# A nanobody against a CheY-like receiver domain

The target was a CheY-like receiver domain-containing protein from Sphingomonadales, and the sequence used may represent a single domain of it. The site centred on the edge of a β-strand, together with the helices and loops on either side.

Target sequence: MHVLIIEDEPLIAMSIQDALEDAGATSFHIVENEADAVMSARDHRPGFITSDVQLKQGTGPAAVRTIRHELGEIPVIFVTATPERCIPCDPPGSVLAKPFANDDLGRAFREALAA

The binder was a nanobody (VHH) of 126 residues, which began as: EVQLVESGGGVVQPGGSLRLSCAASGFTISDYAMYWYRQAAGIERELIASIWSGGVTRYVKSVKGRFTISRDNSENTMYLQMNSLRAEDTGLYYCAKNVYPNFYIIDRNGRYMDYWGQGTLVTVSS

Predicted starting complex, target first:
């Protein structure tokens, strides 16, 4: 499964990639901003997205909204230090607070795929 | 005119060292994530190391602690220092990049890389 990771902190992006690889994902695009997220999804449609909410350039929710508009529904986990800003999430997605345990992210990923 | 040219391969004994180079032209190496792949006979290419445009490095488990990826932006060249070489390190070594700056791609077999070098052969034999 191909995963798009929208995260502008490299060490966090690596932790996300490691946890999802352990949970069965096989390829990843990692991007740091809203515009690159949209461009990456056009280049290779992801089966799953993990996204920060606030980015140095743009936002994860805006990127997800654009991607879903162009490419159809894709499951999303928002991984954020400010989970209260995703109550409710718009666009819809699961929410995981930072910091997170790798097992929690892996479980959230499997649950989002099962839904 | 994007070109990637690998060099530095050769025959070494187990436990030996080699330093591979990937000379880049037609683009600025520091704007892109750059990758080393290797391919042993009869096996798919495998990702072994990457260096991101911000300088962050990653390695697969089989080479971590033995191989070091680096780059010299003034020479527009990426390097792979390979230490403690083993017979299973034998293969053709390629550098690669995708077409987009600032994308970081993790794909075991390199299916999303747009540019490849011709490869440089490393043989580890007793």
């Amino acid at each position: 499964m191909h995963v798009l990771i929208i995260e502008d902190e490299p060490l966090i992006a690596m932790s996300i990639q490691d946890a999802l690889e352990d949970a069965g994902a096989t390829s990843f695009h990692i991007v740091e901003n809203e515009a690159d997220a949209v461009m990456s999804a056009r280049d290779h449609r992801p089966g799953f997205i993990t996204s920060d909410v606030q980015l140095k350039q743009g936002t994860g929710p805006a990127a997800v909204r654009t991607i879903r508009h162009e490419l159809g529904e894709i499951p999303v986990i928002f991984v954020t230090a400010t989970p209260e800003r995703c109550i409710p999430c718009d666009p819809p997605g699961s929410v995981l607070a930072k910091p997170f345990a790798n097992d929690d992210l892996g479980r959230a990923f499997r649950e989002a795929l099962a839904a | 005119e994007v070109q990637l040219v690998e060099s530095g391969g050769g025959v070494v004994q187990p436990g030996g060292s080699l330093r591979l180079s990937c000379a880049a032209s037609g683009f600025t190496i520091s704007d892109y994530a750059m990758y080393w792949y290797r391919q042993a006979a009869g096996i798919e290419r495998e990702l072994i190391a990457s260096i991101w445009s911000g300088g962050v490095t990653r390695y697969v488990k089989s080479v971590k602690g033995r191989f070091t990826i680096s780059r010299d932006n003034s020479e527009n060249t990426m390097y792979l220092q390979m230490n403690s070489l083993r017979a299973e390190d034998t293969g053709l070594y390629y550098c690669a990049k995708n077409v987009y700056p600032n994308f970081y791609i993790i794909d075991r077999n390199g299916r999303y890389m747009d540019y490849w070098g011709q490869g440089t052969l490393v043989t580890v034999s007793s």

All structures and binding outcomes described here were predicted by computation, and none was measured. Residues are numbered sequentially along each chain, rather than by an antibody numbering scheme.

In the starting model, the binder's CDR3 loop ran along the target strand, with backbone hydrogen bonds from Y104 to target I30 and from I106 to target F28. On one side, binder Y100 and F103 reached the helix carrying target M39. On the other, the CDR2 residues W52, V56 and R58 gathered around target M14. Each candidate was made from, and compared with, the best design so far, called the current lead.

## CDR2 and the CDR3 loop

The first candidate combined V56->T with F103->P, and its predicted binding was far weaker. Binder V56 had rested against target P10 and M14, while F103 had covered target V31, D36, M39 and S40. The edited nanobody could not be placed reliably on the target. Threonine brought a hydroxyl to a nonpolar contact, and proline removed an aromatic ring while restricting the backbone. Either edit could have been responsible, and neither was kept.

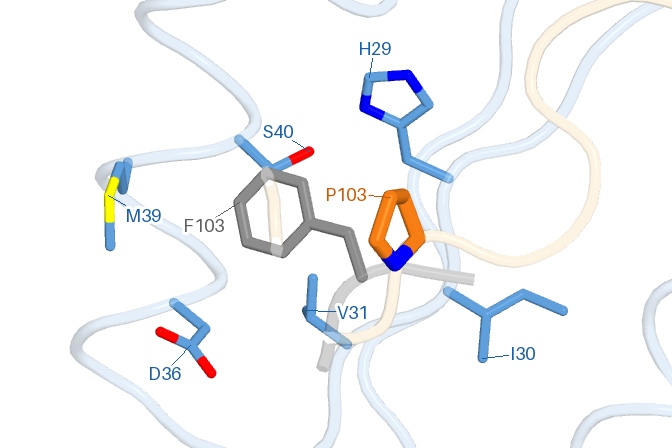
Binder F103->P laid onto the earlier pose, with the old side chain gray, the new one orange, and target residues including V31, D36, M39 and S40 blue. Only one of the repeated predictions is pictured each time, with dashes for its possible hydrogen bonds; the description keeps to bonds found in a majority of the models.

The CDR3 edit R108->P ranked far worse than the current lead. Binder R108 had made no steady contact with the target, and the proline candidate had no dependable pose, so contacts did not explain the loss. Proline may have prevented the loop from taking the shape that presented its neighbouring residues to the target.

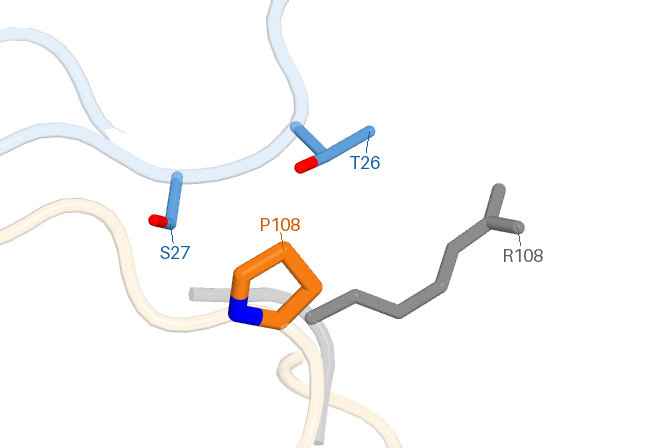
Binder R108->P laid onto the earlier pose, near target T26 and S27.

With R58->F and Y104->K together, the nanobody was predicted to bind much more weakly. Binder R58 had touched target M14, hydrogen-bonded to Q17 and formed a salt bridge with D18. The Y104 side chain had lain against target I30 and E32 and hydrogen-bonded to the latter. No reliable complex emerged. Phenylalanine could not supply arginine's polar bonds, and lysine lacked tyrosine's flat ring, but the two costs could not be separated.

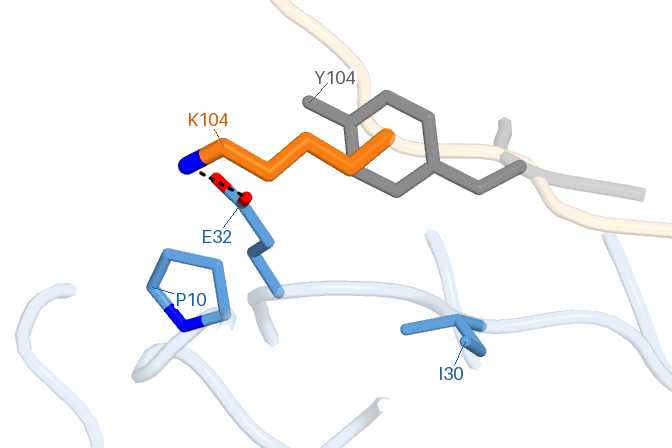
Binder Y104->K beside target P10, I30 and E32.

Pairing R58->F with I106->T gave a candidate that ranked far worse. Besides its backbone bond, binder I106 had fitted its side chain against target Q17 and F28. The shorter threonine may have filled that space poorly, although the pose was too uncertain to tell. Both candidates containing F58 had fared badly, which hinted that the arginine mattered, but each also carried another edit.

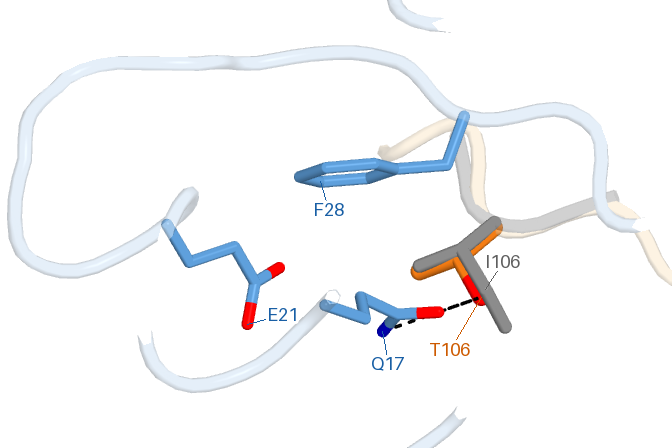
Binder I106->T with target Q17, E21 and F28.

## Along the edge of the target strand

On its own, I106->N was predicted to bind worse. The contacts with target Q17 and F28 could no longer be traced, because the nanobody lacked a well-defined placement. Asparagine has the same backbone groups as isoleucine, but carries a polar amide close to the main chain. It probably offered too little nonpolar surface to lie against target F28.

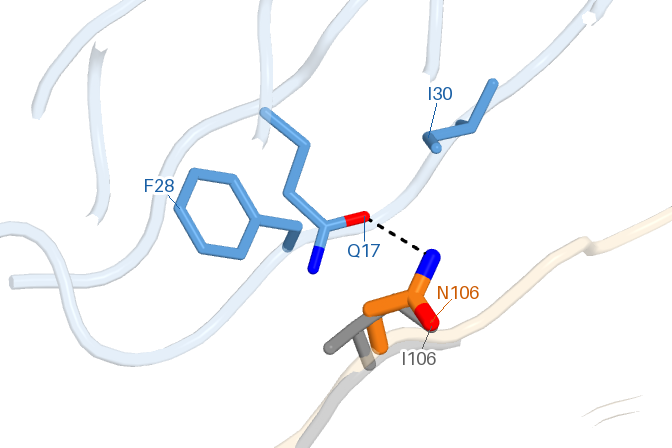
Binder I106->N among target Q17, F28 and I30.

The edit Y104->W left predicted binding about the same. Tryptophan preserved both the backbone bond and the side-chain contact with target I30. It gave up the interactions with target E32 and reached target M14, while binder W52 lost its own contact with that methionine. This exchange suggested that another aromatic ring could serve here and that the bond to E32 was dispensable. The starting design remained the current lead.

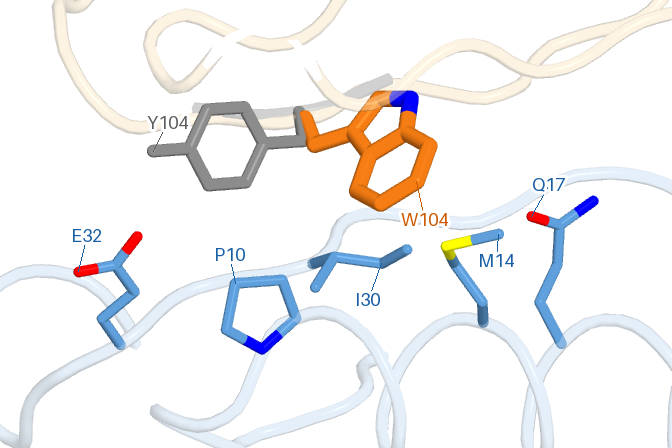
Binder Y104->W with target P10, M14, Q17, I30 and E32.

The candidate carrying F103->I was predicted to bind far more tightly. Phenylalanine had spread from target V31 to the helical residues D36, M39 and S40. Isoleucine retained V31 and S40, let go of D36 and M39, and gained target H29 on the strand. A compact, branched hydrophobic side chain apparently fitted between strand and helix better than a broad ring. Isoleucine also favors an extended backbone, which may have supported the adjacent strand pairing. This candidate became the current lead, and I103 was carried forward.

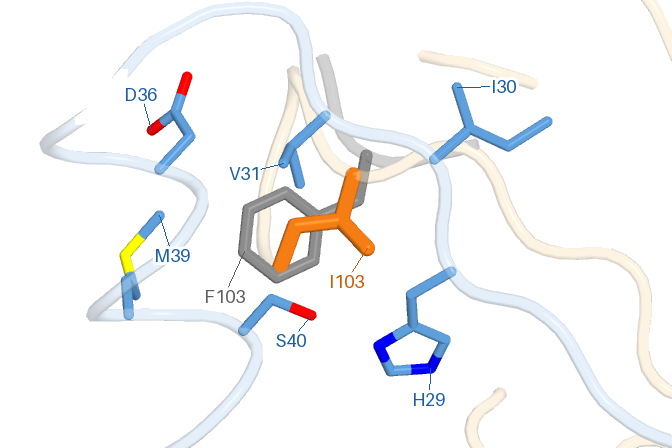
Binder F103->I amid target H29, V31, D36, M39 and S40.

In that background, Y104->R made predicted binding much weaker. In the current lead, Y104 still had its backbone bond to target I30 and lay against I30 and E32, though without the hydrogen bond to E32. Arginine could in principle pair with that glutamate, yet no trustworthy pose was obtained. Since tryptophan had been tolerated, loss of the aromatic face was a plausible cause.

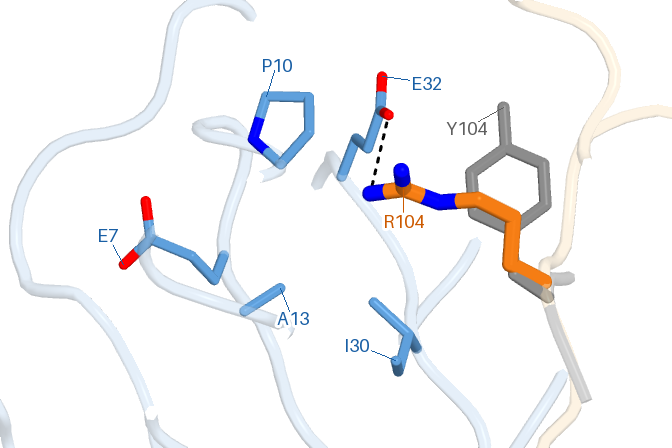
Binder Y104->R near target E7, P10, A13, I30 and E32.

## Polar residues flanking the paired strand

The edit D107->N ranked far worse. Binder D107 had hydrogen-bonded to target S27 in the current lead, whereas asparagine only grazed target T26 and S27. Binder Y112 also lost contact with target H29. Aspartate and asparagine are nearly the same size, but the charged carboxylate is the stronger hydrogen-bond acceptor, and it may have anchored this part of CDR3.

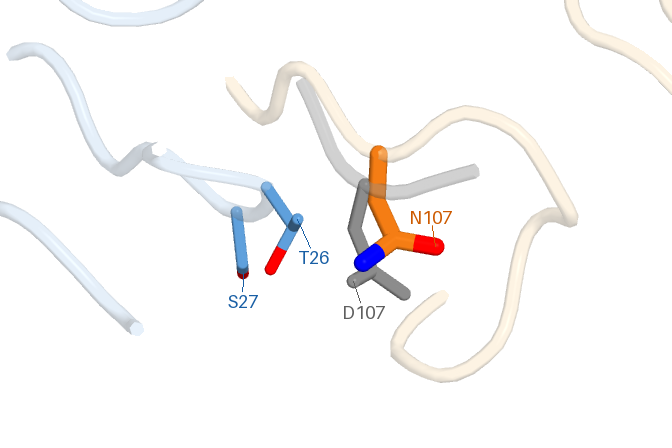
Binder D107->N next to target T26 and S27.

At the other end of the paired segment, N102->K was predicted to bind much worse. Both the old and new residues made only glancing contact with target I30, V31 and D36, so their direct contacts explained little. Nearby, however, binder Y104 no longer rested on target E32. The longer, charged lysine may have disturbed the local shape of the loop. The current lead kept both N102 and D107.

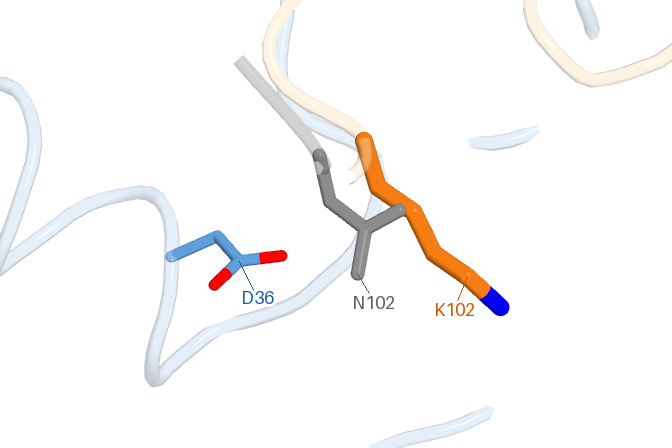
Binder N102->K beside target D36.

## The strand and its neighbouring histidines

A candidate combining I106->Q with Y112->F ranked better. Glutamine maintained isoleucine's contacts with target Q17 and F28, including the backbone bond to F28. Phenylalanine stayed against target H2, H29 and H44, as tyrosine had, but lacked the hydrogen bond to H44. Elsewhere, binder R58 gained packing against target Q17.

Glutamine's extra methylene may have supplied the reach and nonpolar surface that asparagine lacked at position 106, while a ring alone seemed sufficient against the histidines. Neither edit was tested separately, so the gain belonged to the pair. Both joined I103 in the current lead.

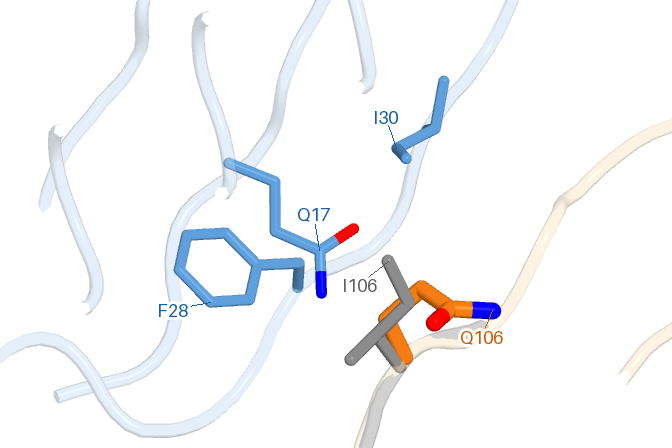
Binder I106->Q with target Q17, F28 and I30.

When Y104->R was applied to this design, predicted binding was far weaker. This time a pose could be examined. Arginine kept the backbone bond to target I30, touched target E32 and formed a salt bridge with it, but lost tyrosine's packing against I30. Binder R58 also lost contact with target M14, as did binder F112 with target H29. The new charge pair apparently could not repay the lost packing, consistent with the modest value of many surface salt bridges, whose partners must first shed water.

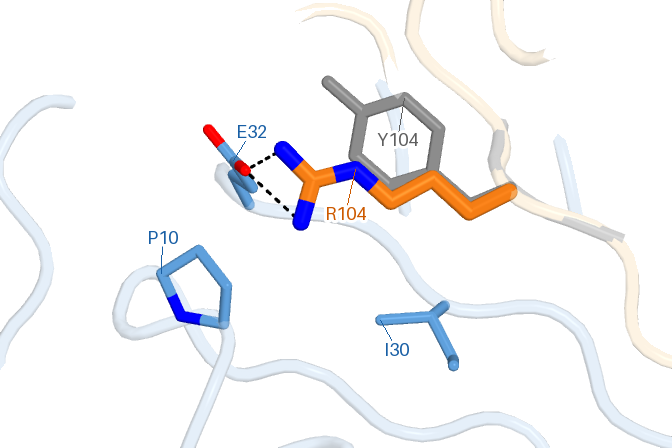
Binder Y104->R alongside target P10, I30 and E32.

Together, I103->T and F112->H were predicted to bind far more weakly. Binder I103 had nestled against target H29, V31 and S40, and F112 against target H2, H29 and H44. No convincing arrangement was found for the edited complex. Both replacements kept a roughly similar shape while adding polarity, so the surface around H29 may have needed nonpolar partners. The share due to each edit remained unknown.

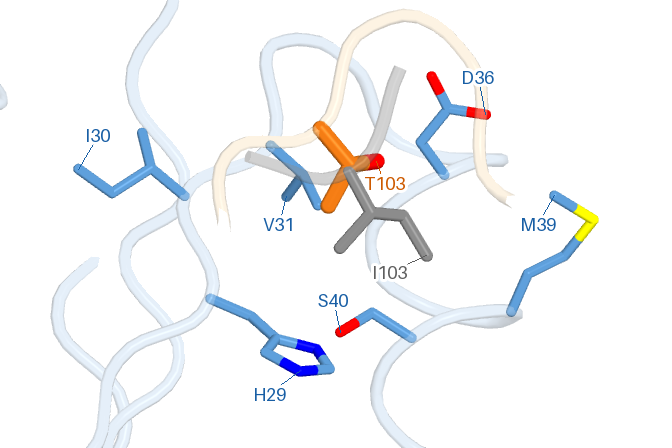
Binder I103->T among target H29, V31, D36, M39 and S40.

The combination of Y104->R and Q106->I ranked far below the current lead. These binder positions had supplied the backbone bonds to target I30 and F28, and the candidate could not be positioned with any certainty. Isoleucine had been compatible with the interface in earlier designs, whereas R104 alone had been strongly unfavorable. Arginine was therefore the likelier cause, although the reversion at 106 may have contributed.

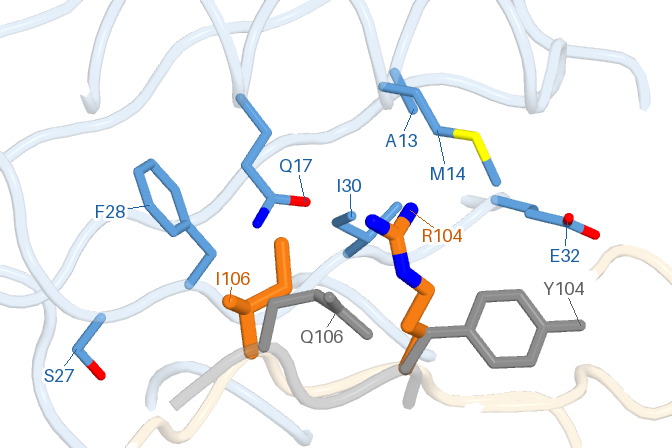
Binder Q106->I and Y104->R laid onto the earlier pose, with target residues including M14, Q17, F28, I30 and E32.

With I105->T, the nanobody was predicted to bind far worse. Binder I105 had leaned on target H29, between the residues that paired with the target backbone, and the threonine candidate yielded no reliable pose. Threonine retained β-branching but was smaller and more polar. The result suggested that hydrophobic bulk mattered here, beyond any preference for a strand conformation.

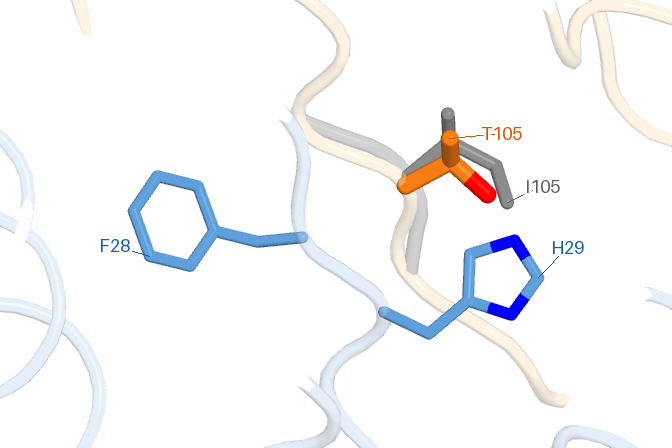
Binder I105->T beside target F28 and H29.

## The interface as a whole

The best design overall carried F103->I, I106->Q and Y112->F. It ranked far better than the starting nanobody, and its interface was predicted with confidence.

Final sequence: EVQLVESGGGVVQPGGSLRLSCAASGFTISDYAMYWYRQAAGIERELIASIWSGGVTRYVKSVKGRFTISRDNSENTMYLQMNSLRAEDTGLYYCAKNVYPNIYIQDRNGRFMDYWGQGTLVTVSS

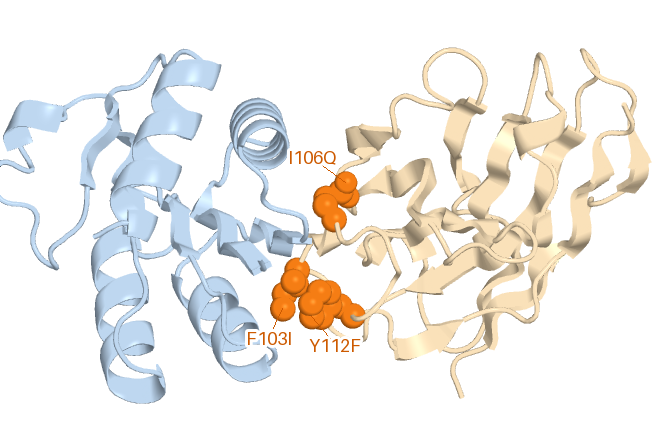
The final complex, with the target pale blue, the binder pale orange and the side chains that differ from the start shown as orange spheres.

The predictions favored a CDR3 that paired with the target strand, bonding through the backbone at binder positions 104 and 106 to target I30 and F28. Along this segment they favored branched hydrophobic side chains at 103 and 105, against target H29, and an aromatic ring at 104, against target I30. Position 106 accommodated isoleucine or glutamine, and position 112 accommodated tyrosine or phenylalanine against the target histidines, with Q106 and F112 preferred as a pair.

Around this core, the favored design kept binder W52 and V56 on target P10 and M14, and binder Y100 on target M39 and D43. Its polar anchors were R58, which hydrogen-bonded to target Q17 and formed salt bridges with D18 and E21, and D107 and R111, which hydrogen-bonded to target S27. Of these surrounding residues, only D107 was tested alone.

The predictions argued against arginine at binder position 104, even with target E32 nearby, and against short polar side chains at 105 or 106. They also disfavored asparagine at 107, lysine at 102 and proline at 108. The last two positions had little direct contact with the target, which suggested that preserving the shape of CDR3 mattered along with the chemistry of its contacts.